Side-chain replacements in a minibinder against a Bacillaceae methyltransferase

The target was a SAM-dependent methyltransferase from Bacillaceae, possibly a single domain of a larger protein. Its binding site comprised an exposed beta strand, a helix alongside it and neighboring loops rich in acidic residues.

Target sequence: MAGDRFDPNEAARLLDPERKKLVDADWVAEKLGIEGKMNVIDLGAGNGYFTLPIAARTKGDVYAVDVEPEMLGMLSARVEEAGFEHVGYIQSDLEDVSLGDNVAERAVIAFVIHEVGDRVKAFKEMKRMLTKGGRGAVVEWARVDNPHAGPPQHERLAPDDVTADMKKAGLAVDEVVHHSEVYTIFFHIPV

Starting binder, 87 residues: GERIRRALERVAREAGHRLVSFEVRRVDDDPENPSVRIIATFRSDRGRALVAAPLKVREYGPDLDESNPAFMAALARYFRIALQAMR

A model of the two together, with the target as the first chain:
Amino acid sequence: MAGDRFDPNEAARLLDPERKKLVDADWVAEKLGIEGKMNVIDLGAGNGYFTLPIAARTKGDVYAVDVEPEMLGMLSARVEEAGFEHVGYIQSDLEDVSLGDNVAERAVIAFVIHEVGDRVKAFKEMKRMLTKGGRGAVVEWARVDNPHAGPPQHERLAPDDVTADMKKAGLAVDEVVHHSEVYTIFFHIPV
Amino acid sequence: GERIRRALERVAREAGHRLVSFEVRRVDDDPENPSVRIIATFRSDRGRALVAAPLKVREYGPDLDESNPAFMAALARYFRIALQAMR
Repeated sequence: MAGDRFDPNEAARLLDPERKKLVDADWVAEKLGIEGKMNVIDLGAGNGYFTLPIAARTKGDVYAVDVEPEMLGMLSARVEEAGFEHVGYIQSDLEDVSLGDNVAERAVIAFVIHEVGDRVKAFKEMKRMLTKGGRGAVVEWARVDNPHAGPPQHERLAPDDVTADMKKAGLAVDEVVHHSEVYTIFFHIPV
Repeated sequence: GERIRRALERVAREAGHRLVSFEVRRVDDDPENPSVRIIATFRSDRGRALVAAPLKVREYGPDLDESNPAFMAALARYFRIALQAMR
């Protein structure tokens, strides 16, 4: 995988099995308590690794946000193949998202925050879009020796730096869960 | 597309937004399942936003255009969900 030049369609097919080894999207969705008619935001939706398990757990709307319209194209094919009709596709920058205030009860941002220029601004956008008492998850690459996947070490963020930026933005950090090569930070919006 | 334009204008108006422009882009990166992406810019109270509705041949048949009622229904559905959540 590493070092290969690749077609985005080929990368998407290959990434799903490897990503499950890193973090279980069903576990994240269950931990967030996604259910009922909750609206949920998937920030940096990519090929839908989180979008699909989320859509399976709620009858509310799922807002898939990505800066790349080609990624949203790939995602919609997977969503339609799965039979879901309650997903909206928004092309947007994460520091100024084209969604309104208080539109969702849950949010996930996975493997994207290390690429954002102003992390505090992106986290303030998450706070704005989530309802009071809303909950979310930040999934990121851990700084480990000889990583098998993901970006080089200098692009990886220490969890303490991410939680500090989240707190600056007004998010309440509930838990940091470490896996071998990733971590997940759960948070809520204070009332 | 005039019918696509009218559909996009209608769903935008229902959500309190205005269509600025759109393009229809055929994507042939999967020859067994080509797709059409409709990319539209809307104006809202807070400025403008871009929404994409990618529609694939396997899901809607080979006529990915305004002559296909299933294509037009899917177009309206995708844009309505996004537009109703936009500011």

In the starting design, the binder's third strand met the target strand V87 to Q91 through a backbone hydrogen bond at Q91, then passed target helix residues S76 and A77. The binder's second helix lay across target Y63 and H86 to I90, and binder arginines paired with target E70, E80, E81 and D101. However plausible they seem, all the structures and binding effects described here were computed, and none was measured. Each variant was built on the running best, initially the starting design, and compared with it.

Versus the running best, I81->M in the binder's second helix was predicted to bind worse. The isoleucine had rested against target D61, H86, V87 and G88, whereas the methionine variant could not be placed reliably on the target. A longer, more flexible side chain may have fitted this patch less well than compact, branched isoleucine. I81 stayed.

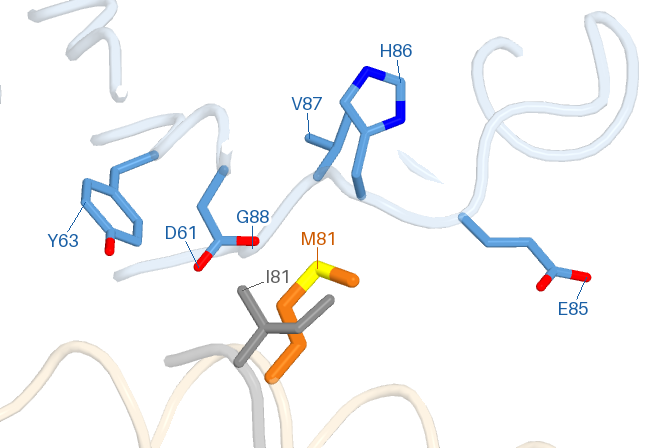
Binder replacement I81->M beside target D61, Y63 and E85 to G88, with the old side chain in gray, the new one in orange and target residues in blue. Here and below, any dashes link polar atoms that lie close in one sampled model; the discussion ignores those that don't recur across predictions.

The computed binding call for Q84->R, a turn further along that helix, was a gain. The glutamine had made no lasting contact with the target, while arginine formed a salt bridge with target D61. Its reach and positive charge probably explained the improvement, which came although binder E59 lost its packing against target E80. This variant became the running best.

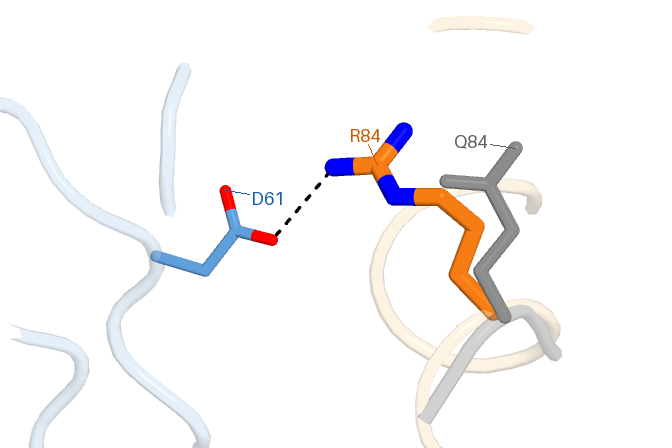
Binder replacement Q84->R with target D61.

Relative to the running best, A85->I made the design a far poorer predicted binder. The alanine, near the end of the second helix, had sat against target Y63 while its backbone hydrogen-bonded to that of target G100. No dependable bound arrangement emerged with isoleucine. Such a close backbone approach probably left little room for more than a methyl group, and A85 was kept.

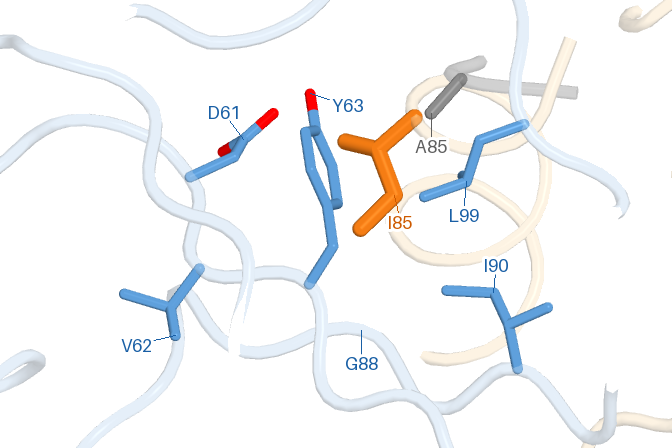
Binder replacement A85->I, laid onto the earlier design's pose, among target D61, Y63, G88, I90 and L99.

The expected effect of A52->V with P54->Q, both in the binder's third strand, was much stronger binding. A52 had only grazed target G73, S76 and Y89; valine packed against target P69 and L72 and made a backbone hydrogen bond with Y89. P54 had leaned on target S76; glutamine lay against target G73 and A77, with a backbone hydrogen bond to S76. Binder K56 and R58 also gained salt bridges to target E81, and binder Y60 a hydrogen bond to target E80, while binder R37 left target G73.

Valine favors strand geometry, and removing proline frees a backbone NH, so the pair plausibly made a more regular strand that sat better against the target. Neither replacement was tested alone, so the credit could not be divided. Both were carried forward.

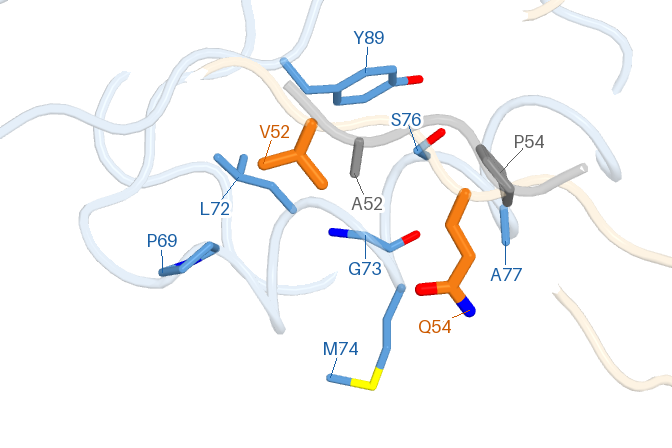
Binder replacements A52->V and P54->Q with target P69, L72, G73, S76, A77 and Y89.

Versus the running best, L50->M with V52->Y, on the same strand, was predicted to bind far worse. Methionine kept the backbone hydrogen bond with target Q91 but lost leucine's packing there. Tyrosine still touched target P69 and L72 and reached Q91, but the backbone bond to target Y89 disappeared. Binder R37 gained a salt bridge to target E70, while binder R87 lost its contacts with target D96, L99 and E125. The large ring may have disturbed the strand pairing, although methionine's share was unknown. Neither was kept.

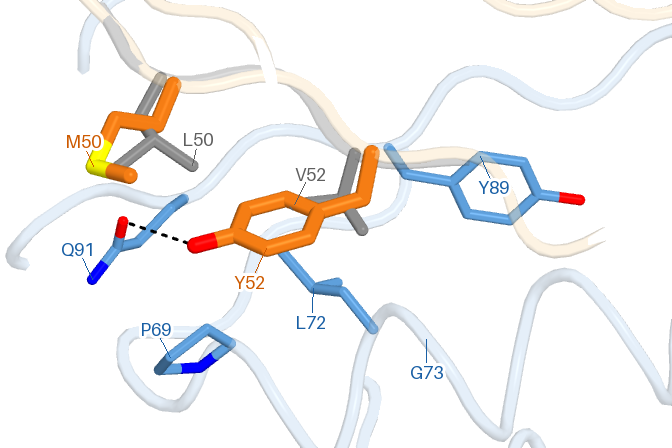
Binder replacements L50->M and V52->Y with target P69, L72, G73, Y89 and Q91.

For L50->T, the computed binding call was essentially no change. Like leucine, threonine packed against target Q91 and held the backbone hydrogen bond to it, suggesting that this position worked mainly through its main chain. Packing was lost between binder Q54 and target A77, and between binder Y78 and target E80, at no evident cost. The running best stood.

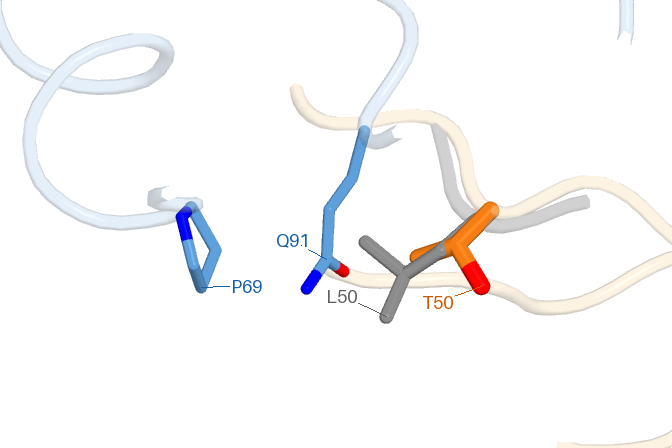
Binder replacement L50->T beside target P69 and Q91.

Relative to the running best, R37->H with I81->V gave a much poorer predicted binder. On the binder's second strand, histidine kept arginine's packing against target E70 and added G73. Valine retained target D61, H86, V87 and G88 but fell short of Y63, which I81 reached in the running best. New contacts joined binder L50, Q54 and A82 to target P69, M74 and G88, respectively. The shorter side chain at binder position 81 may have mattered, but the contacts did not explain so large a loss. The pair was dropped.

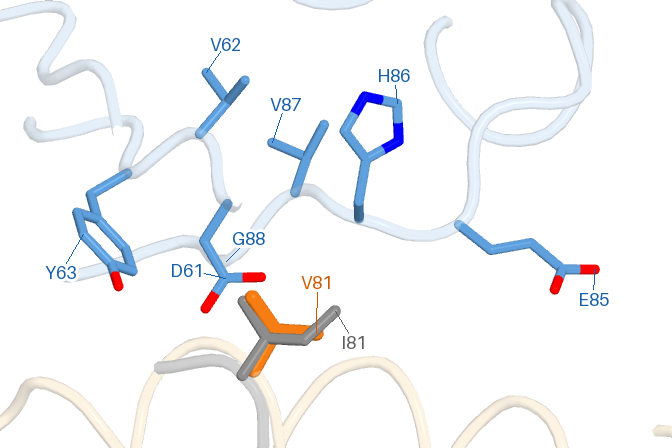
Binder replacement I81->V among target D61, Y63 and E85 to G88.

The expected effect of E59->N with I81->N was far weaker binding. Binder E59 had touched target E80 from a loop, and I81 had covered the patch around target Y63 and V87; the variant had no trustworthy placement. A polar amide would probably be a poor substitute for isoleucine's hydrocarbon, though the loop replacement could also have contributed. Both were set aside.

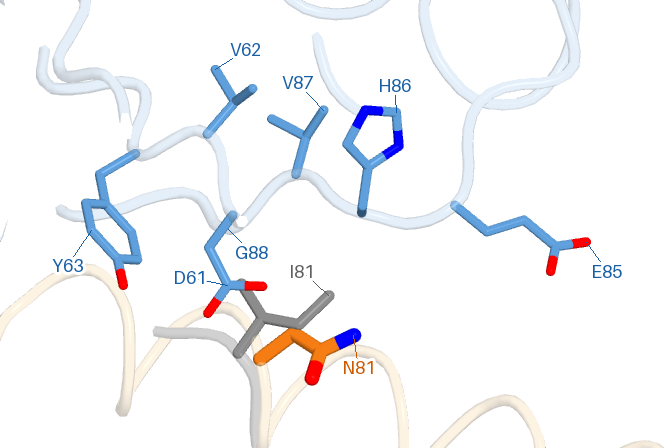
Binder replacement I81->N, laid onto the earlier design's pose, with target D61, Y63 and E85 to G88.

Versus the running best, R87->Y at the binder's C terminus was predicted to bind about equally well. Arginine had formed salt bridges with target D96 and E125, but also lay near the positive charge of target R128. Tyrosine gave up those interactions, packed along target V97, S98 and L99, and preserved the backbone hydrogen bond with S98. Relief from repulsion, along with a new salt bridge from binder R46 to target D101, may have offset the lost attraction. R87 stayed.

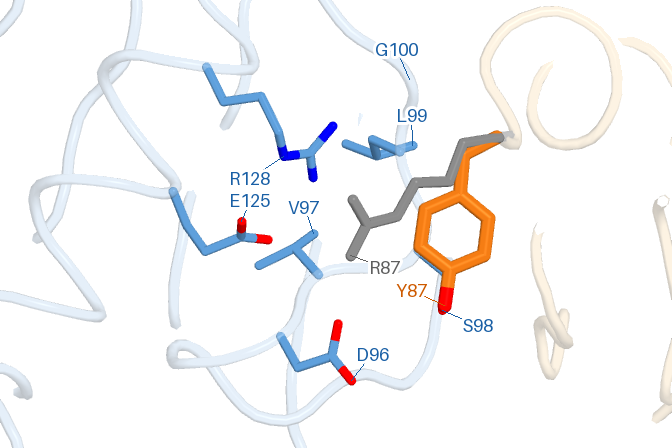
Binder replacement R87->Y with target D96 to G100, E125 and R128.

The modelled binding call for A49->F, in the third strand, was no real change. Alanine had only brushed target S98, and the ring packed against it. Binder A82 and M86 picked up target G88 and I90, respectively, while binder L50 lost its packing with target Q91. A ring lying on a small polar residue probably offered little hydrophobic benefit. It was not carried forward.

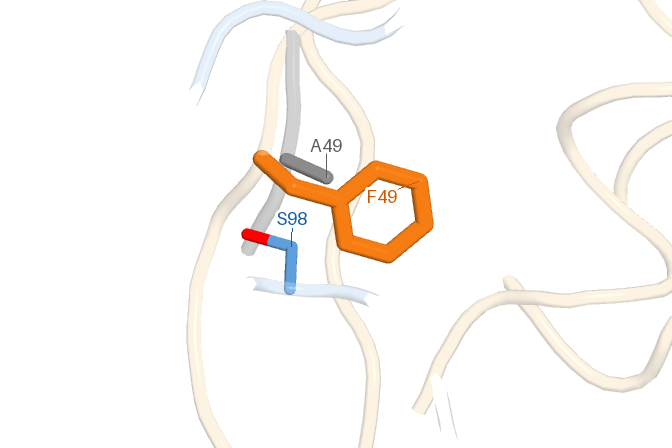
Binder replacement A49->F beside target S98.

Relative to the running best, I81->Y made the design a far poorer binder in the prediction. Tyrosine touched target D61, E85 and H86 but lost isoleucine's contacts with target Y63, V87 and G88, although binder A82 now reached G88. The ring seemed too large to settle where isoleucine had sat against the target's strands. I81 was retained.

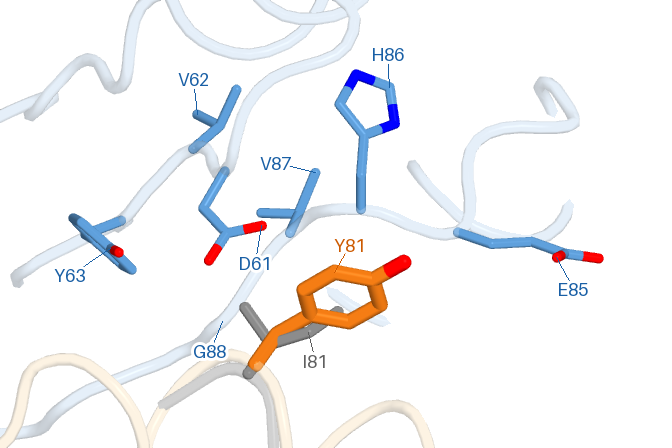
Binder replacement I81->Y among target D61, Y63 and E85 to G88.

The expected effect of Y60->F, in a binder loop, was binding neither appreciably stronger nor weaker. Removing the hydroxyl removed a hydrogen bond to target E80, while the ring still packed there. Binder E59 also came up against the like-charged target E81. The hydrogen bond was apparently worth little, perhaps because water could replace it. The running best was unchanged.

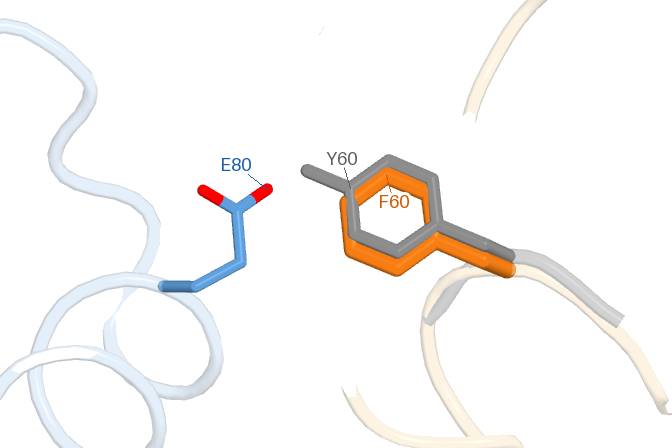
Binder replacement Y60->F beside target E80.

Versus the running best, E59->N with M86->Q was predicted to bind far worse. Binder E59 had rested on target E80, while M86, just past the second helix, had only skimmed target S98, L99 and G100. The variant yielded no reliable complex, which these modest contacts did not explain. Both variants containing E59->N fared badly, but each carried another replacement, so the cause remained open. Neither replacement was adopted.

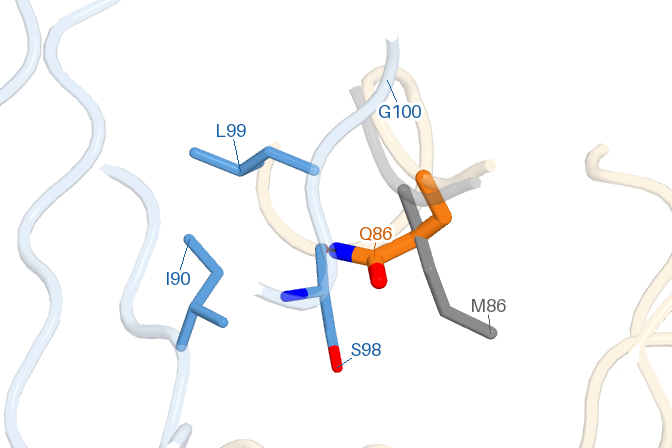
Binder replacement M86->Q with target I90, S98, L99 and G100.

The computed binding call for L50->Y with R87->H was a loss. Tyrosine preserved leucine's contacts with target Q91. Histidine kept the backbone bond with target S98 and hydrogen-bonded to target R128 and the L99 backbone, but lacked arginine's salt bridges to target D96 and E125. Elsewhere, binder I39 reached target P69, binder Q54 left target A77, and binder E59 approached the negative target E81. Since R87->Y had shed the same bridges harmlessly, their absence was not a sufficient explanation, and either replacement could have been responsible. The pair was dropped.

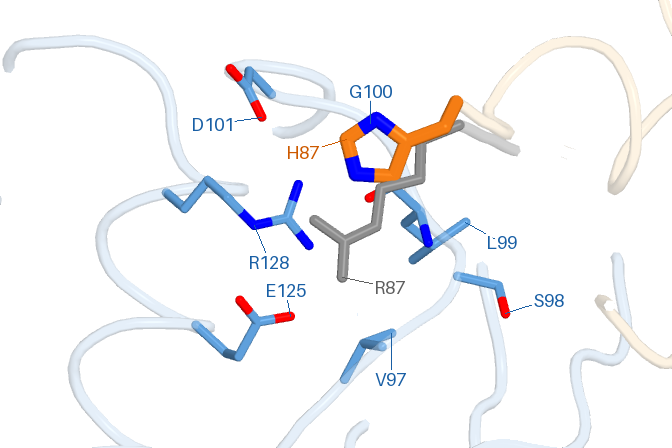
Binder replacement R87->H with target V97 to D101, E125 and R128.

Relative to the running best, K56->T in the third strand made the design a better predicted binder. Threonine kept lysine's packing against target A77 and lost its salt bridge to target E81, so the contacts alone did not account for the gain. A short, beta-branched residue may have steadied the strand and had less flexibility to lose on binding. This variant became the running best.

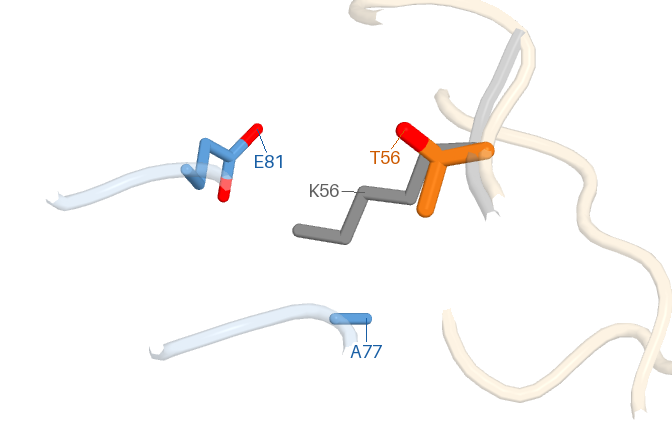
Binder replacement K56->T with target A77 and E81.

The expected effect of L50->S was to leave binding about where it was. Serine maintained both the backbone hydrogen bond and the packing with target Q91, again suggesting that leucine's bulk was unnecessary. Binder I39 and A82 gained contact with target P69 and G88, respectively, and binder R48 lost a backbone hydrogen bond to target S98. Serine was not taken forward.

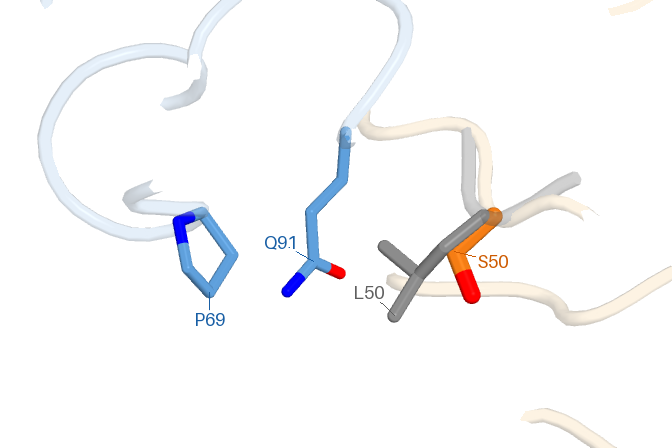
Binder replacement L50->S beside target P69 and Q91.

Versus the running best, V52->R was predicted to bind far worse. Valine's packing against target P69 and L72 and its backbone bond with target Y89 gave way to hydrogen bonds with target Q91, including a backbone pairing. Binder R37 lost target E70, and binder Y60 and R77 lost their polar links to target E80. The switch of backbone partner suggested that the strand had slipped, perhaps because a long, charged side chain could not occupy valine's nonpolar spot. V52 stayed.

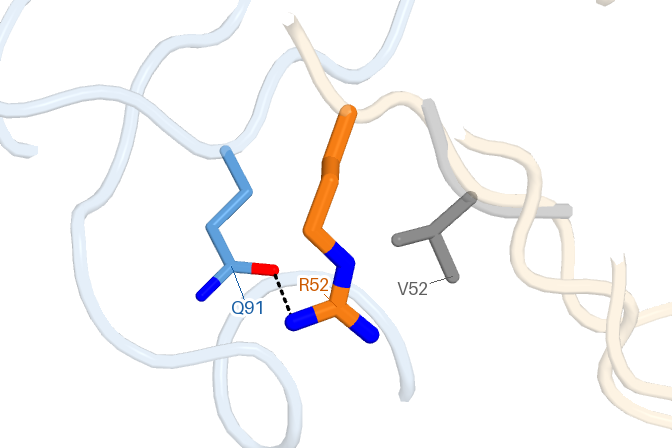
Binder replacement V52->R near target Q91, with the old binder laid onto the new pose.

The computed binding call for L50->T with Y78->L was a gain. Threonine retained the contacts with target Q91. In the second helix, leucine still packed against target E80 but gave up tyrosine's hydrogen bond to it and its contact with target Y89. Binder T56 gained a hydrogen bond to target E81, and a close approach of like charges between binder E59 and target E80 disappeared. L50->T alone had been neutral, which pointed toward Y78->L, perhaps through an easier fit of the smaller side chain. That test preceded K56->T, however, so the attribution was tentative. Both replacements were kept.

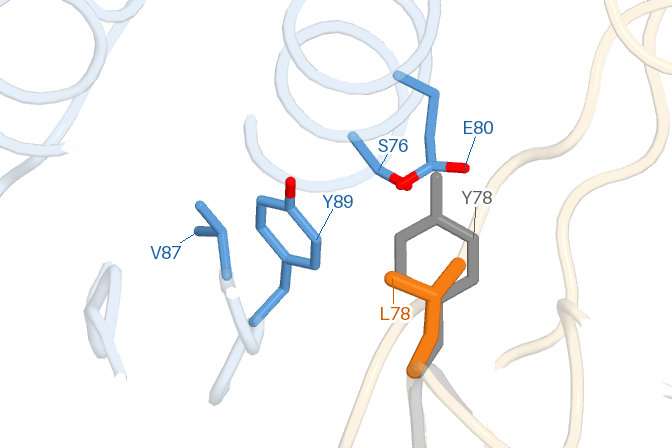
Binder replacement Y78->L with target S76, E80, V87 and Y89.

This last variant was the overall best, and its predicted binding was far better than the starting design's. It carried L50->T, A52->V, P54->Q, K56->T, Y78->L and Q84->R, and its interface was modelled with confidence.

Final binder: GERIRRALERVAREAGHRLVSFEVRRVDDDPENPSVRIIATFRSDRGRATVVAQLTVREYGPDLDESNPAFMAALARLFRIALRAMR

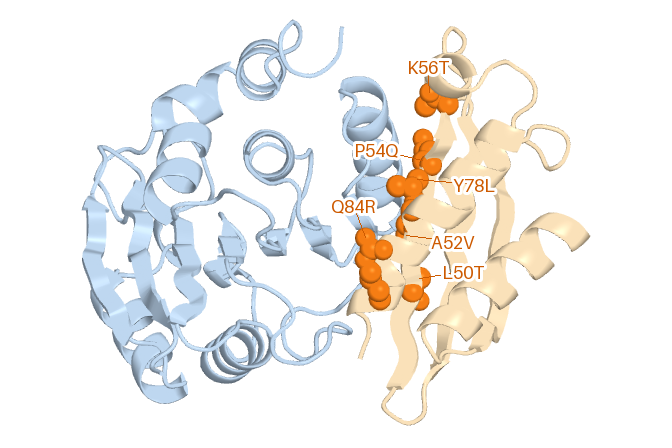
The whole final complex, with the target in pale blue, the binder in pale orange and the side chains that differ from the start as orange spheres.

Overall, the predictions favored a binder strand paired with the backbone of target Y89 and Q91. Along that strand they preferred valine at 52, against target P69 and L72, together with glutamine in place of proline at 54, and threonine at 56, against target A77. On the binder's second helix they favored isoleucine at 81 over target V87 and G88, arginine at 84 for target D61, a small alanine at 85 against target Y63, and probably leucine at 78. Binder R58 and R77 complemented target E81 and E80, though neither was varied.

Binder position 50 accepted leucine, threonine or serine, positions 49 and 60 accepted phenylalanine, and position 87 accepted tyrosine. The predictions argued against a bulky or charged residue at binder position 52, added bulk at 85 and every tested departure from isoleucine at 81, and they left reason for caution at 59 and 86. Close fit and intact backbone pairing appeared to matter more to predicted binding than preserving every salt bridge or side-chain hydrogen bond.